# Editing a helical minibinder against a bacterial CoA-binding protein

The starting design was a 92-residue minibinder with four helices, set against a bacterial CoA-binding protein.

Target: MGGSRPVWRPVVRVMVIGASSDRAKFGNKAVRAYAALGHEVVPINPKGGRIEGVPVVGSIGEAEGPFDLASLYLPAEPGLEAVRALAERGDVAELWLNPGADDPRVVEAAEQVGLRVVQACSIMAVGPMPSDG

Starting binder: SEESYEEVIIKAMFALQLAHFRLRRGAPKEDIRRALWETVERLKRAYKKAKAAGREKEAEEAAELLRAAFGFLYYLLGDEDALREYHELFNQ

Folding the sequences together gives this model.
Amino acid sequence: MGGSRPVWRPVVRVMVIGASSDRAKFGNKAVRAYAALGHEVVPINPKGGRIEGVPVVGSIGEAEGPFDLASLYLPAEPGLEAVRALAERGDVAELWLNPGADDPRVVEAAEQVGLRVVQACSIMAVGPMPSDG
Amino acid sequence: SEESYEEVIIKAMFALQLAHFRLRRGAPKEDIRRALWETVERLKRAYKKAKAAGREKEAEEAAELLRAAFGFLYYLLGDEDALREYHELFNQ
Repeated sequence: MGGSRPVWRPVVRVMVIGASSDRAKFGNKAVRAYAALGHEVVPINPKGGRIEGVPVVGSIGEAEGPFDLASLYLPAEPGLEAVRALAERGDVAELWLNPGADDPRVVEAAEQVGLRVVQACSIMAVGPMPSDG
Repeated sequence: SEESYEEVIIKAMFALQLAHFRLRRGAPKEDIRRALWETVERLKRAYKKAKAAGREKEAEEAAELLRAAFGFLYYLLGDEDALREYHELFNQ
């Protein structure tokens, strides 16, 4: 049976929503980290321009897809708008919520539109190592 | 030429997030394991350097990421070396 599932690719294409030119903000650190790890990064910021040498796209809707995931660095209200824009695209399956962007309203909205929500804190806590003794 | 403490921590955070993504998307487990062990080695150096310098906040920050990386390796990839390294590093 011939499958139509996507071929796995070693390079991940990441939309960074709420990207920033301020190197102290996680929206900048994310652009730098994904690039340093060898992945494709599309920063999203209405101001446009370049962030860490990477061309910025002004809106979620204008970014050329497909994307493997979107990473969110915005507070709740613009985060809700980002969820709606991602739902309209239909090509982004996972939304990664970082601390400060993981308001329960955003989580709920994302799940309601069928996005797989990944909260950064839950990834860090895989489980306690065996230490009974 | 040397990675700063901040670069090590930030790259490790995103490497862990990507490891979870890659596992769900069917990436070869050996590729994920190799990348995480590289991350663990960088974190171990940062942790030991911070401990030696009395920088307890940095040491704890690196330790949290180390625990997460070891947990991923052990529970999700079945890497028994991760459990041994965890205890050698933290339960001396």

The binder's first helix ran along the target helix bearing K29, A33 and L37, then crossed a strand surface around V12, L69 and W96. The loop after it rested on the target's W8, while the third and fourth helices met the target's C-terminal stretch, from M124 onward. Nothing was measured in the lab: every structure was predicted, and every outcome was computed from those predictions.

## The first helix and its flanks

The first variant combined F to H at position 14 with Y to K at position 75. The binder's F14 had lain against target A30, A33 and Y34, and its Y75 against V126, P128 and M129. According to the prediction, the pair made the binder no better or worse at holding the target. H14 kept those neighbors and added a hydrogen bond to target Y73, while K75 bonded to the backbone of V126 through P128. The extra hydrogen bonds brought no net gain, and the starting design remained the current lead.

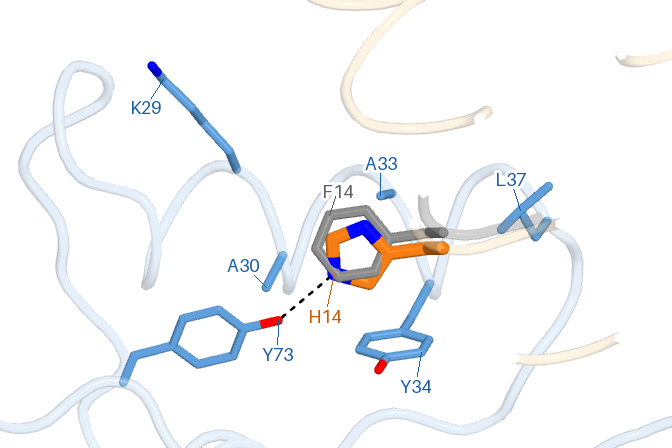
F to H at position 14 near target A30, A33, Y34 and Y73, with the old side chain gray, the new one orange and target residues blue. Here and below, any dashes link polar atoms that lie close in one sampled model; only those that persist from model to model count as bonds in the text.

Next came K to Q at position 11 and R to W at position 22. K11 had touched target A36, and R22 had hydrogen-bonded to H39 and the P10 backbone. Taken together, the edits appeared to favor binding in the model, and this variant became the current lead. Q11 shifted to target A33, and W22 gave up arginine's hydrogen bonds to lie against H39. A broad ring may suit that edge better than a flexible charge, though neither edit was tested alone.

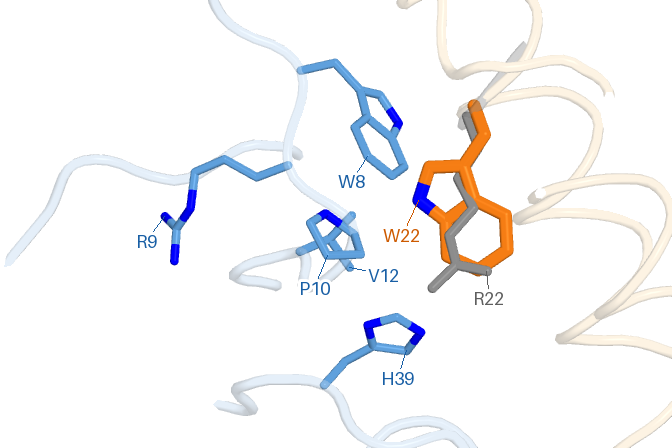
R to W at position 22, with target W8, R9, P10, V12 and H39.

Another variant paired L to M at position 18, which contacted target Y34 and H39, with F to H at position 70, which grazed M129. With both present, the binder's grip was expected to stay about the same, so neither was kept. M18 reached farther, to target V12 and L69, and H70 remained marginal. Leucine probably already supplied enough hydrophobic surface.

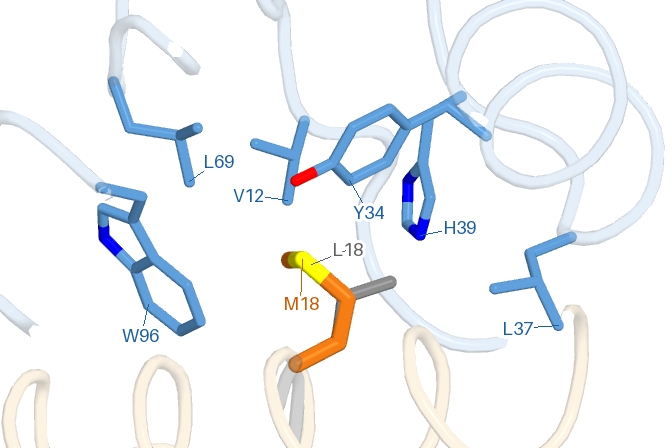
L to M at position 18, with target V12, Y34, H39 and L69.

H to W at position 20 was then tried with F to D at position 21. H20 had leaned on target I123, and F21 had sat among V12, D68, L69, E94 and W96. The computation placed this variant far below the current lead. W20 moved to target V126, while D21 kept contact with W96 but put its negative charge near E94. Replacing a sheltered ring with a carboxylate beside another acid was a likely cause.

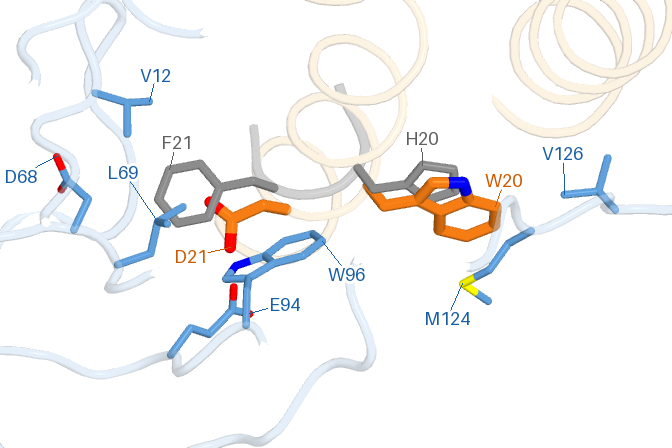
F to D at position 21 and H to W at position 20, with target V12, L69, E94, W96 and V126.

H to W at position 20 returned alongside A to Y at position 15, where the alanine touched target L37. Following these edits, the binder was predicted to bind about as tightly as the current lead, which stayed in place. Y15 still met L37, and W20 stayed on I123. Both sites seemed to have room for a large ring, which pointed to D21 as the main trouble in the previous variant.

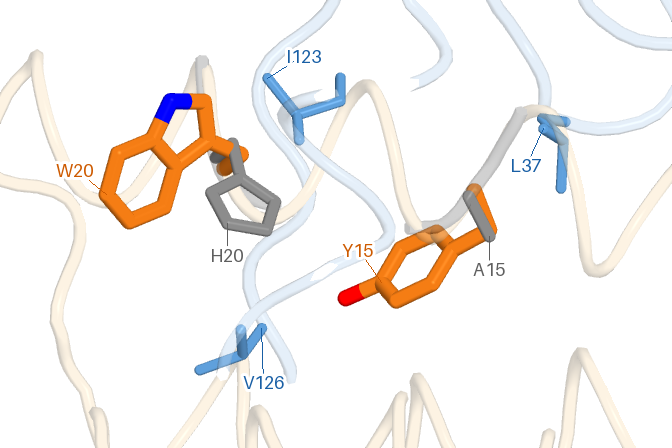
H to W at position 20 and A to Y at position 15, with target L37, I123 and V126.

## The target's C-terminal tail

H to K at position 87 replaced a histidine that hydrogen-bonded to the target's P130 backbone and touched S131 and D132. Relative to the current lead, the modelled interaction was neither stronger nor weaker, and the edit was set aside. K87 retained only the D132 contact, suggesting that the hydrogen bond to this probably mobile tail was worth little.

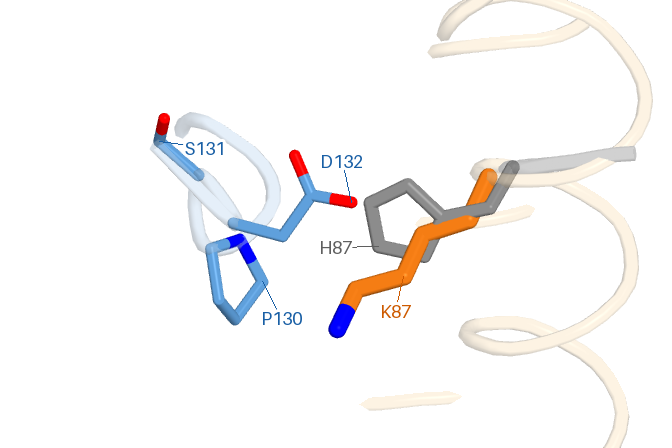
H to K at position 87, with target P130, S131 and D132.

The next variant took Y to W at position 74 and Y to F at position 75. Y74 had rested on target M129 and P130, and Y75 had touched V126 and P128 and bonded to the P128 backbone. The prediction was that these edits made the binder worse at holding the target. W74 kept the same partners, while F75, lacking a hydroxyl, lost the bond and lay along G127 to M129. The bulkier tryptophan may have fitted poorly, but the contacts did not settle which edit was responsible.

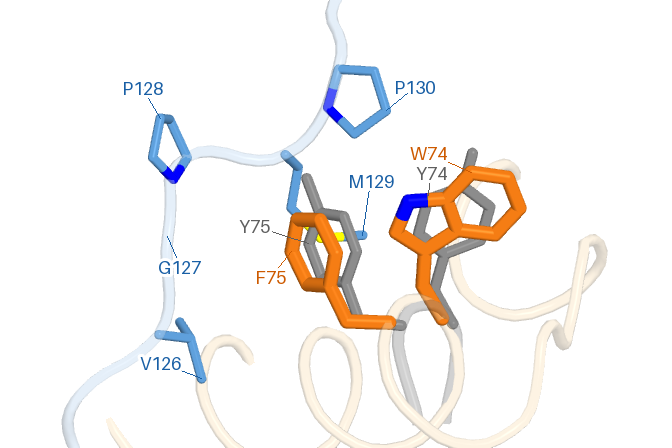
Y to F at position 75 and Y to W at position 74, with target V126 through P130.

L to E at position 65, a leucine touching target M124, came with Y to V at position 75, the tyrosine bonded to P128. As a pair, they appeared neutral for predicted binding and were not kept. E65 only brushed M124, and V75 touched V126 alone. Both the ring and the hydrogen bond of Y75 thus seemed dispensable, casting more suspicion on W74 in the preceding variant.

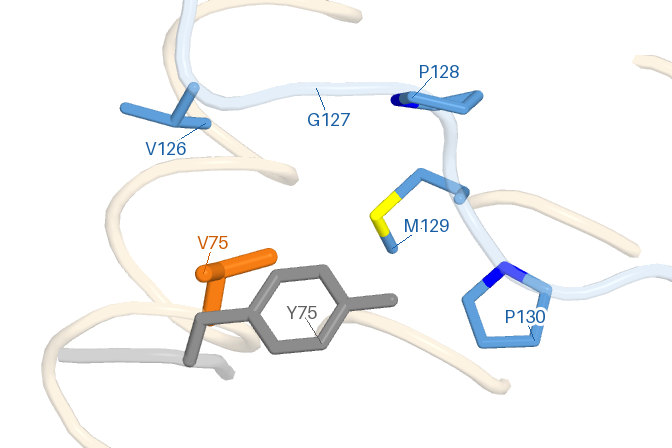
Y to V at position 75, with target V126 through P130.

## The strand surface around W96

F to L at position 21 was combined with H to N at position 87. F21 had spanned the target patch from V12 and L69 to W96, and H87 had bonded to the P130 backbone. With these edits in place, the binder's hold was predicted to loosen greatly. L21 reached only W96, and N87 skimmed P130 and G133. Since position 87 had already tolerated lysine, the likelier explanation was that leucine, although hydrophobic, could not cover the patch as a flat ring did.

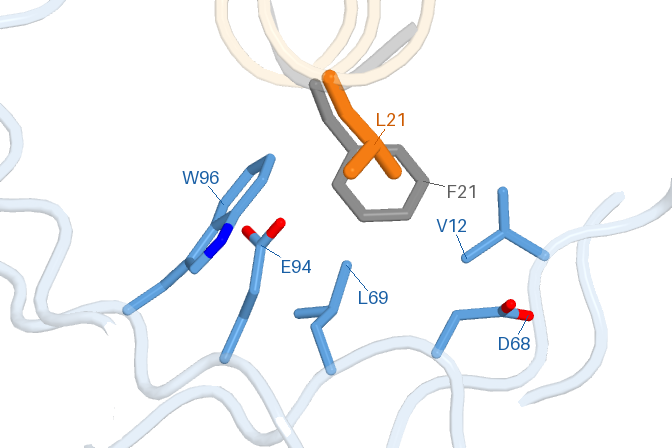
F to L at position 21, with target V12, D68, L69, E94 and W96.

F to I at position 21, in that same patch, was paired with E to R at position 64, which had only fleeting contact with target M124. This variant was computed to fall below the current lead. I21 met only target L69, and R64 stayed peripheral. The binder's Q17 gained a hydrogen bond to target Y34 but left I123. Again the branched side chain seemed to underfill the site.

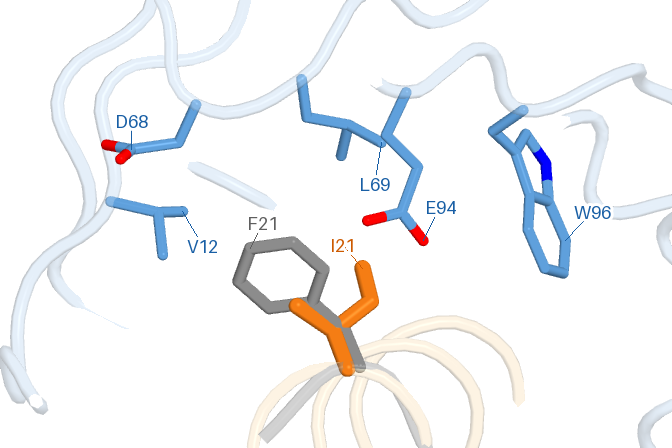
F to I at position 21, with target V12, D68, L69, E94 and W96.

F to I at position 21 was also tried with L to F at position 18, the leucine beside target Y34 and H39. After these edits, the binder was expected to bind far less tightly. F18 spread across target V12, V14, Y34, L37, H39 and L69, while I21 again touched only L69. A ring at 18 evidently did not replace the one at 21, and may have crowded the helix despite its wider contacts.

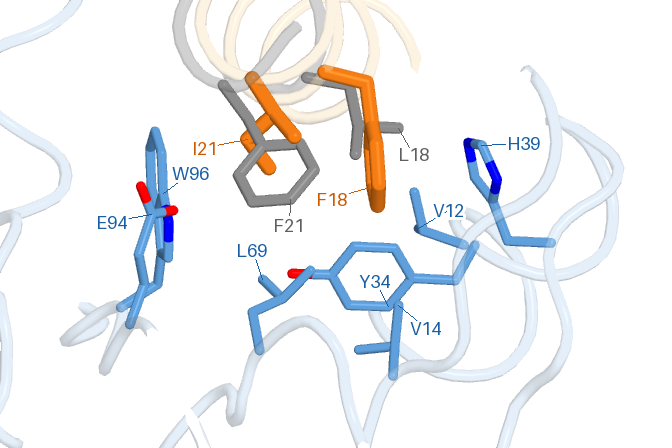
L to F at position 18 and F to I at position 21, with target V12, V14, Y34, H39, L69 and W96.

## Around the target's M129

G to A at position 71 added a methyl group where the binder had scarcely reached target V126 and M129. Compared with the current lead, the predicted interaction was essentially unchanged, and glycine stayed. A71 made contact with V126, probably too small an addition to matter.

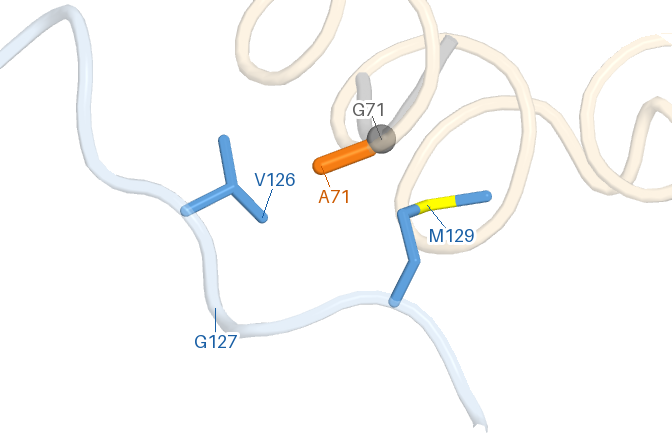
G to A at position 71, with target V126, G127 and M129.

Y to F at position 86 removed the hydroxyl from a ring lying against target M129. By the prediction, the binder held the target no better or worse, so the edit was not adopted. F86 kept the M129 contact, as one would expect if the ring alone provided it.

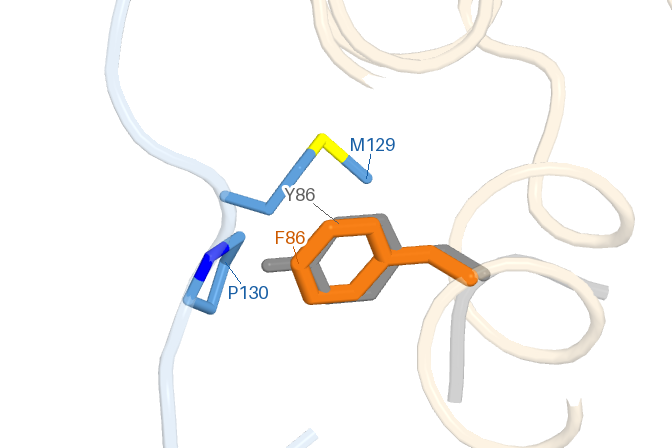
Y to F at position 86, with target M129 and P130.

## The target's N-terminal loop and nearby helix

D to F at position 31 changed an aspartate in the binder's second helix that sat against target W8. On its own, this edit appeared to favor binding strongly in the model, and the variant became the current lead. F31 contacted both W8 and P10. The binder's W22 also gained a hydrogen bond to the target's R9 backbone, and its L18 regained V12. Tryptophan and proline offer nonpolar faces that suit a phenyl ring much better than a carboxylate, and covering them may have steadied the loop.

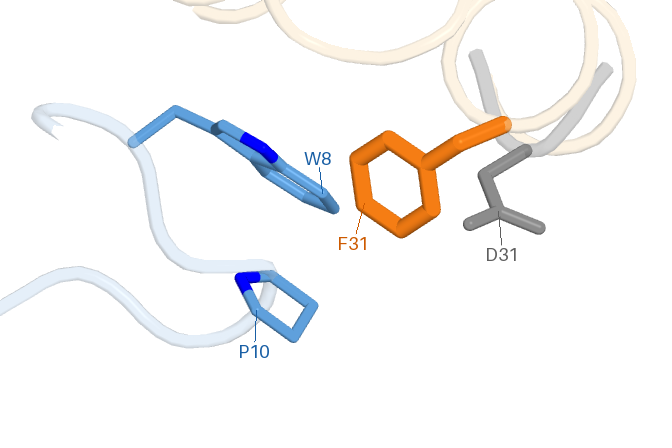
D to F at position 31, with target W8 and P10.

On that background came F to A at position 14 and H to K at position 87. F14 had covered target A30, A33 and Y34, and H87 had contacted P130 through D132. With both present, the binder's hold was predicted to tighten, and this became the current lead. A14 touched only Y34, and K87 hardly met the tail. Meanwhile the binder's I10 settled against target R32 and A33, and its E6 formed a salt bridge with R32. The smaller residue may have let the helices seat better. The earlier neutral result for K87 hinted at A14 as the cause, but A14 was never tested alone.

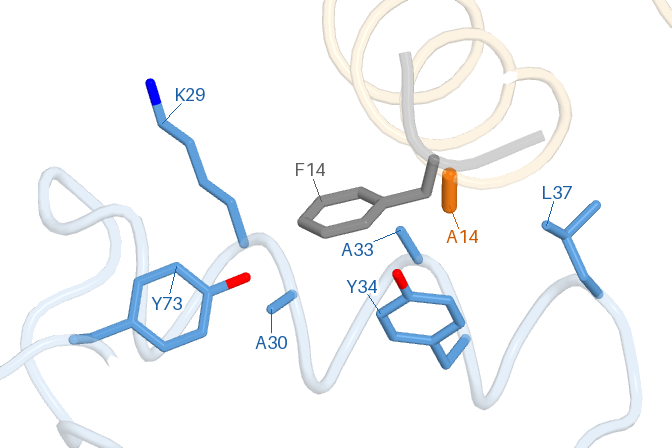
F to A at position 14, with target A30, A33 and Y34.

## The rim of the interface

Y to D at position 75 was paired with A to K at position 82. Y75 had lain along target V126 and P128 to P130, while A82 was just within reach of M129. The computation put this variant level with the current lead, which was retained. D75 touched G127 and P128, and K82 stayed marginal. Both sites probably had enough access to solvent to accommodate a charge.

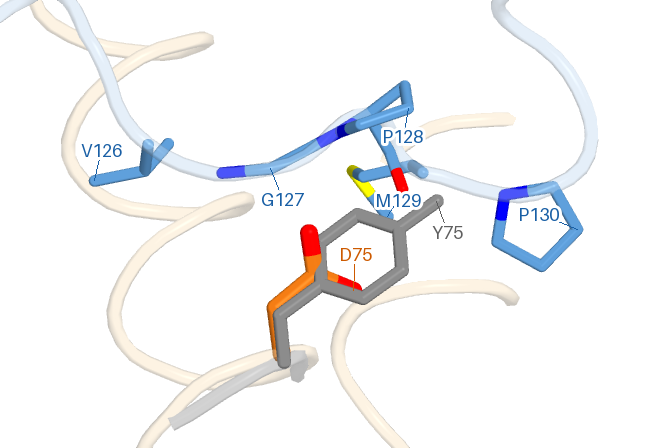
Y to D at position 75, with target V126 through P130.

K to Q at position 87 altered a lysine that only brushed target P130, D132 and G133. Following the edit, the binder was expected to bind about as tightly as before, and lysine was kept. Q87 was similarly detached, suggesting that the positive charge contributed little.

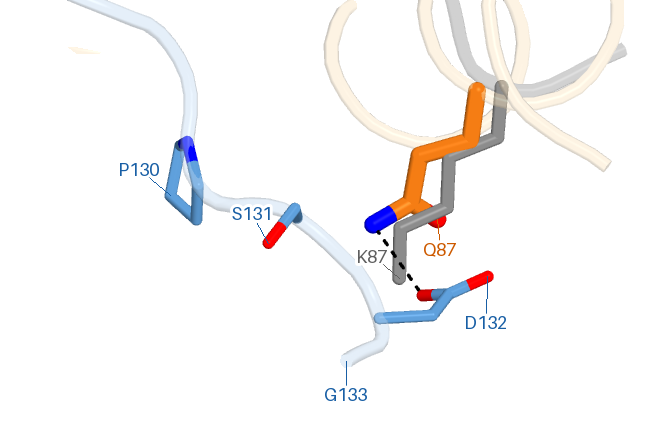
K to Q at position 87, with target P130 through G133.

E to P at position 7 came with R to E at position 24. E7 had formed salt bridges with target R23 and R32, and R24 had paired with target E94 while lying close to R116. Relative to the current lead, the predicted interaction was far weaker. P7 lost its salt bridges and only grazed R32, while E24 gained one with R116 but faced the like charge of E94. Lost charge pairing, new repulsion and a proline disturbing the helix could each have contributed.

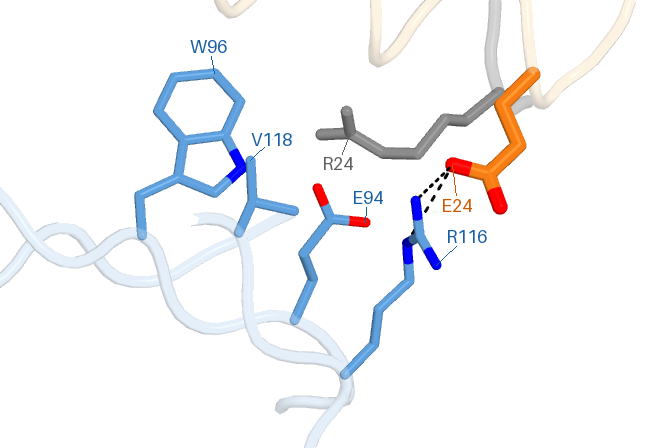
R to E at position 24, with target E94, W96, R116 and V118.

## What this target wants

The best design carried Q11, A14, W22, F31 and K87. It was predicted to bind far better than the start, with a confidently modelled interface.

Final binder: SEESYEEVIIQAMAALQLAHFWLRRGAPKEFIRRALWETVERLKRAYKKAKAAGREKEAEEAAELLRAAFGFLYYLLGDEDALREYKELFNQ

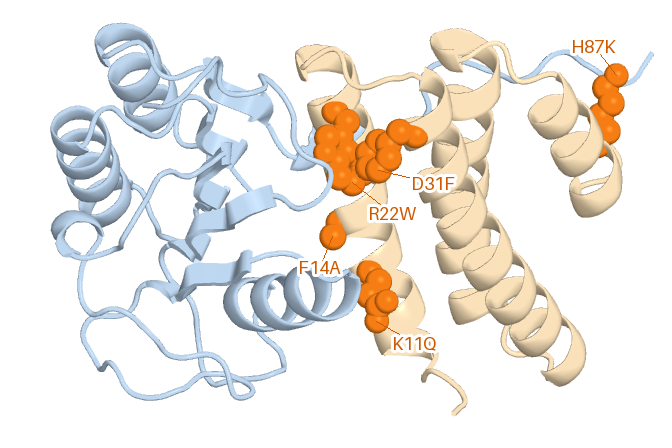
The whole final complex, with the target pale blue, the binder pale orange and side chains that differ from the start as orange spheres.

The predictions favored an interface carried by the binder's first helix and the start of its second. Position 21 wanted phenylalanine over target V12, L69 and W96, since every variant with an acidic or aliphatic replacement fared worse. Phenylalanine at 31, against target W8 and P10, gave the clearest gain from a single edit. Tryptophan at 22 with glutamine at 11 was favored as a pair, as was alanine at 14 with lysine at 87. Leucine or methionine suited position 18.

The predictions also favored keeping E7 near the target's R23 and R32, and R24 near its E94, although these were only changed together. They argued against acids facing E94, and less firmly against proline at 7, phenylalanine at 18 and tryptophan at 74. The binder positions along the target's C-terminal tail otherwise accepted varied side chains, with little sign of anything to gain there.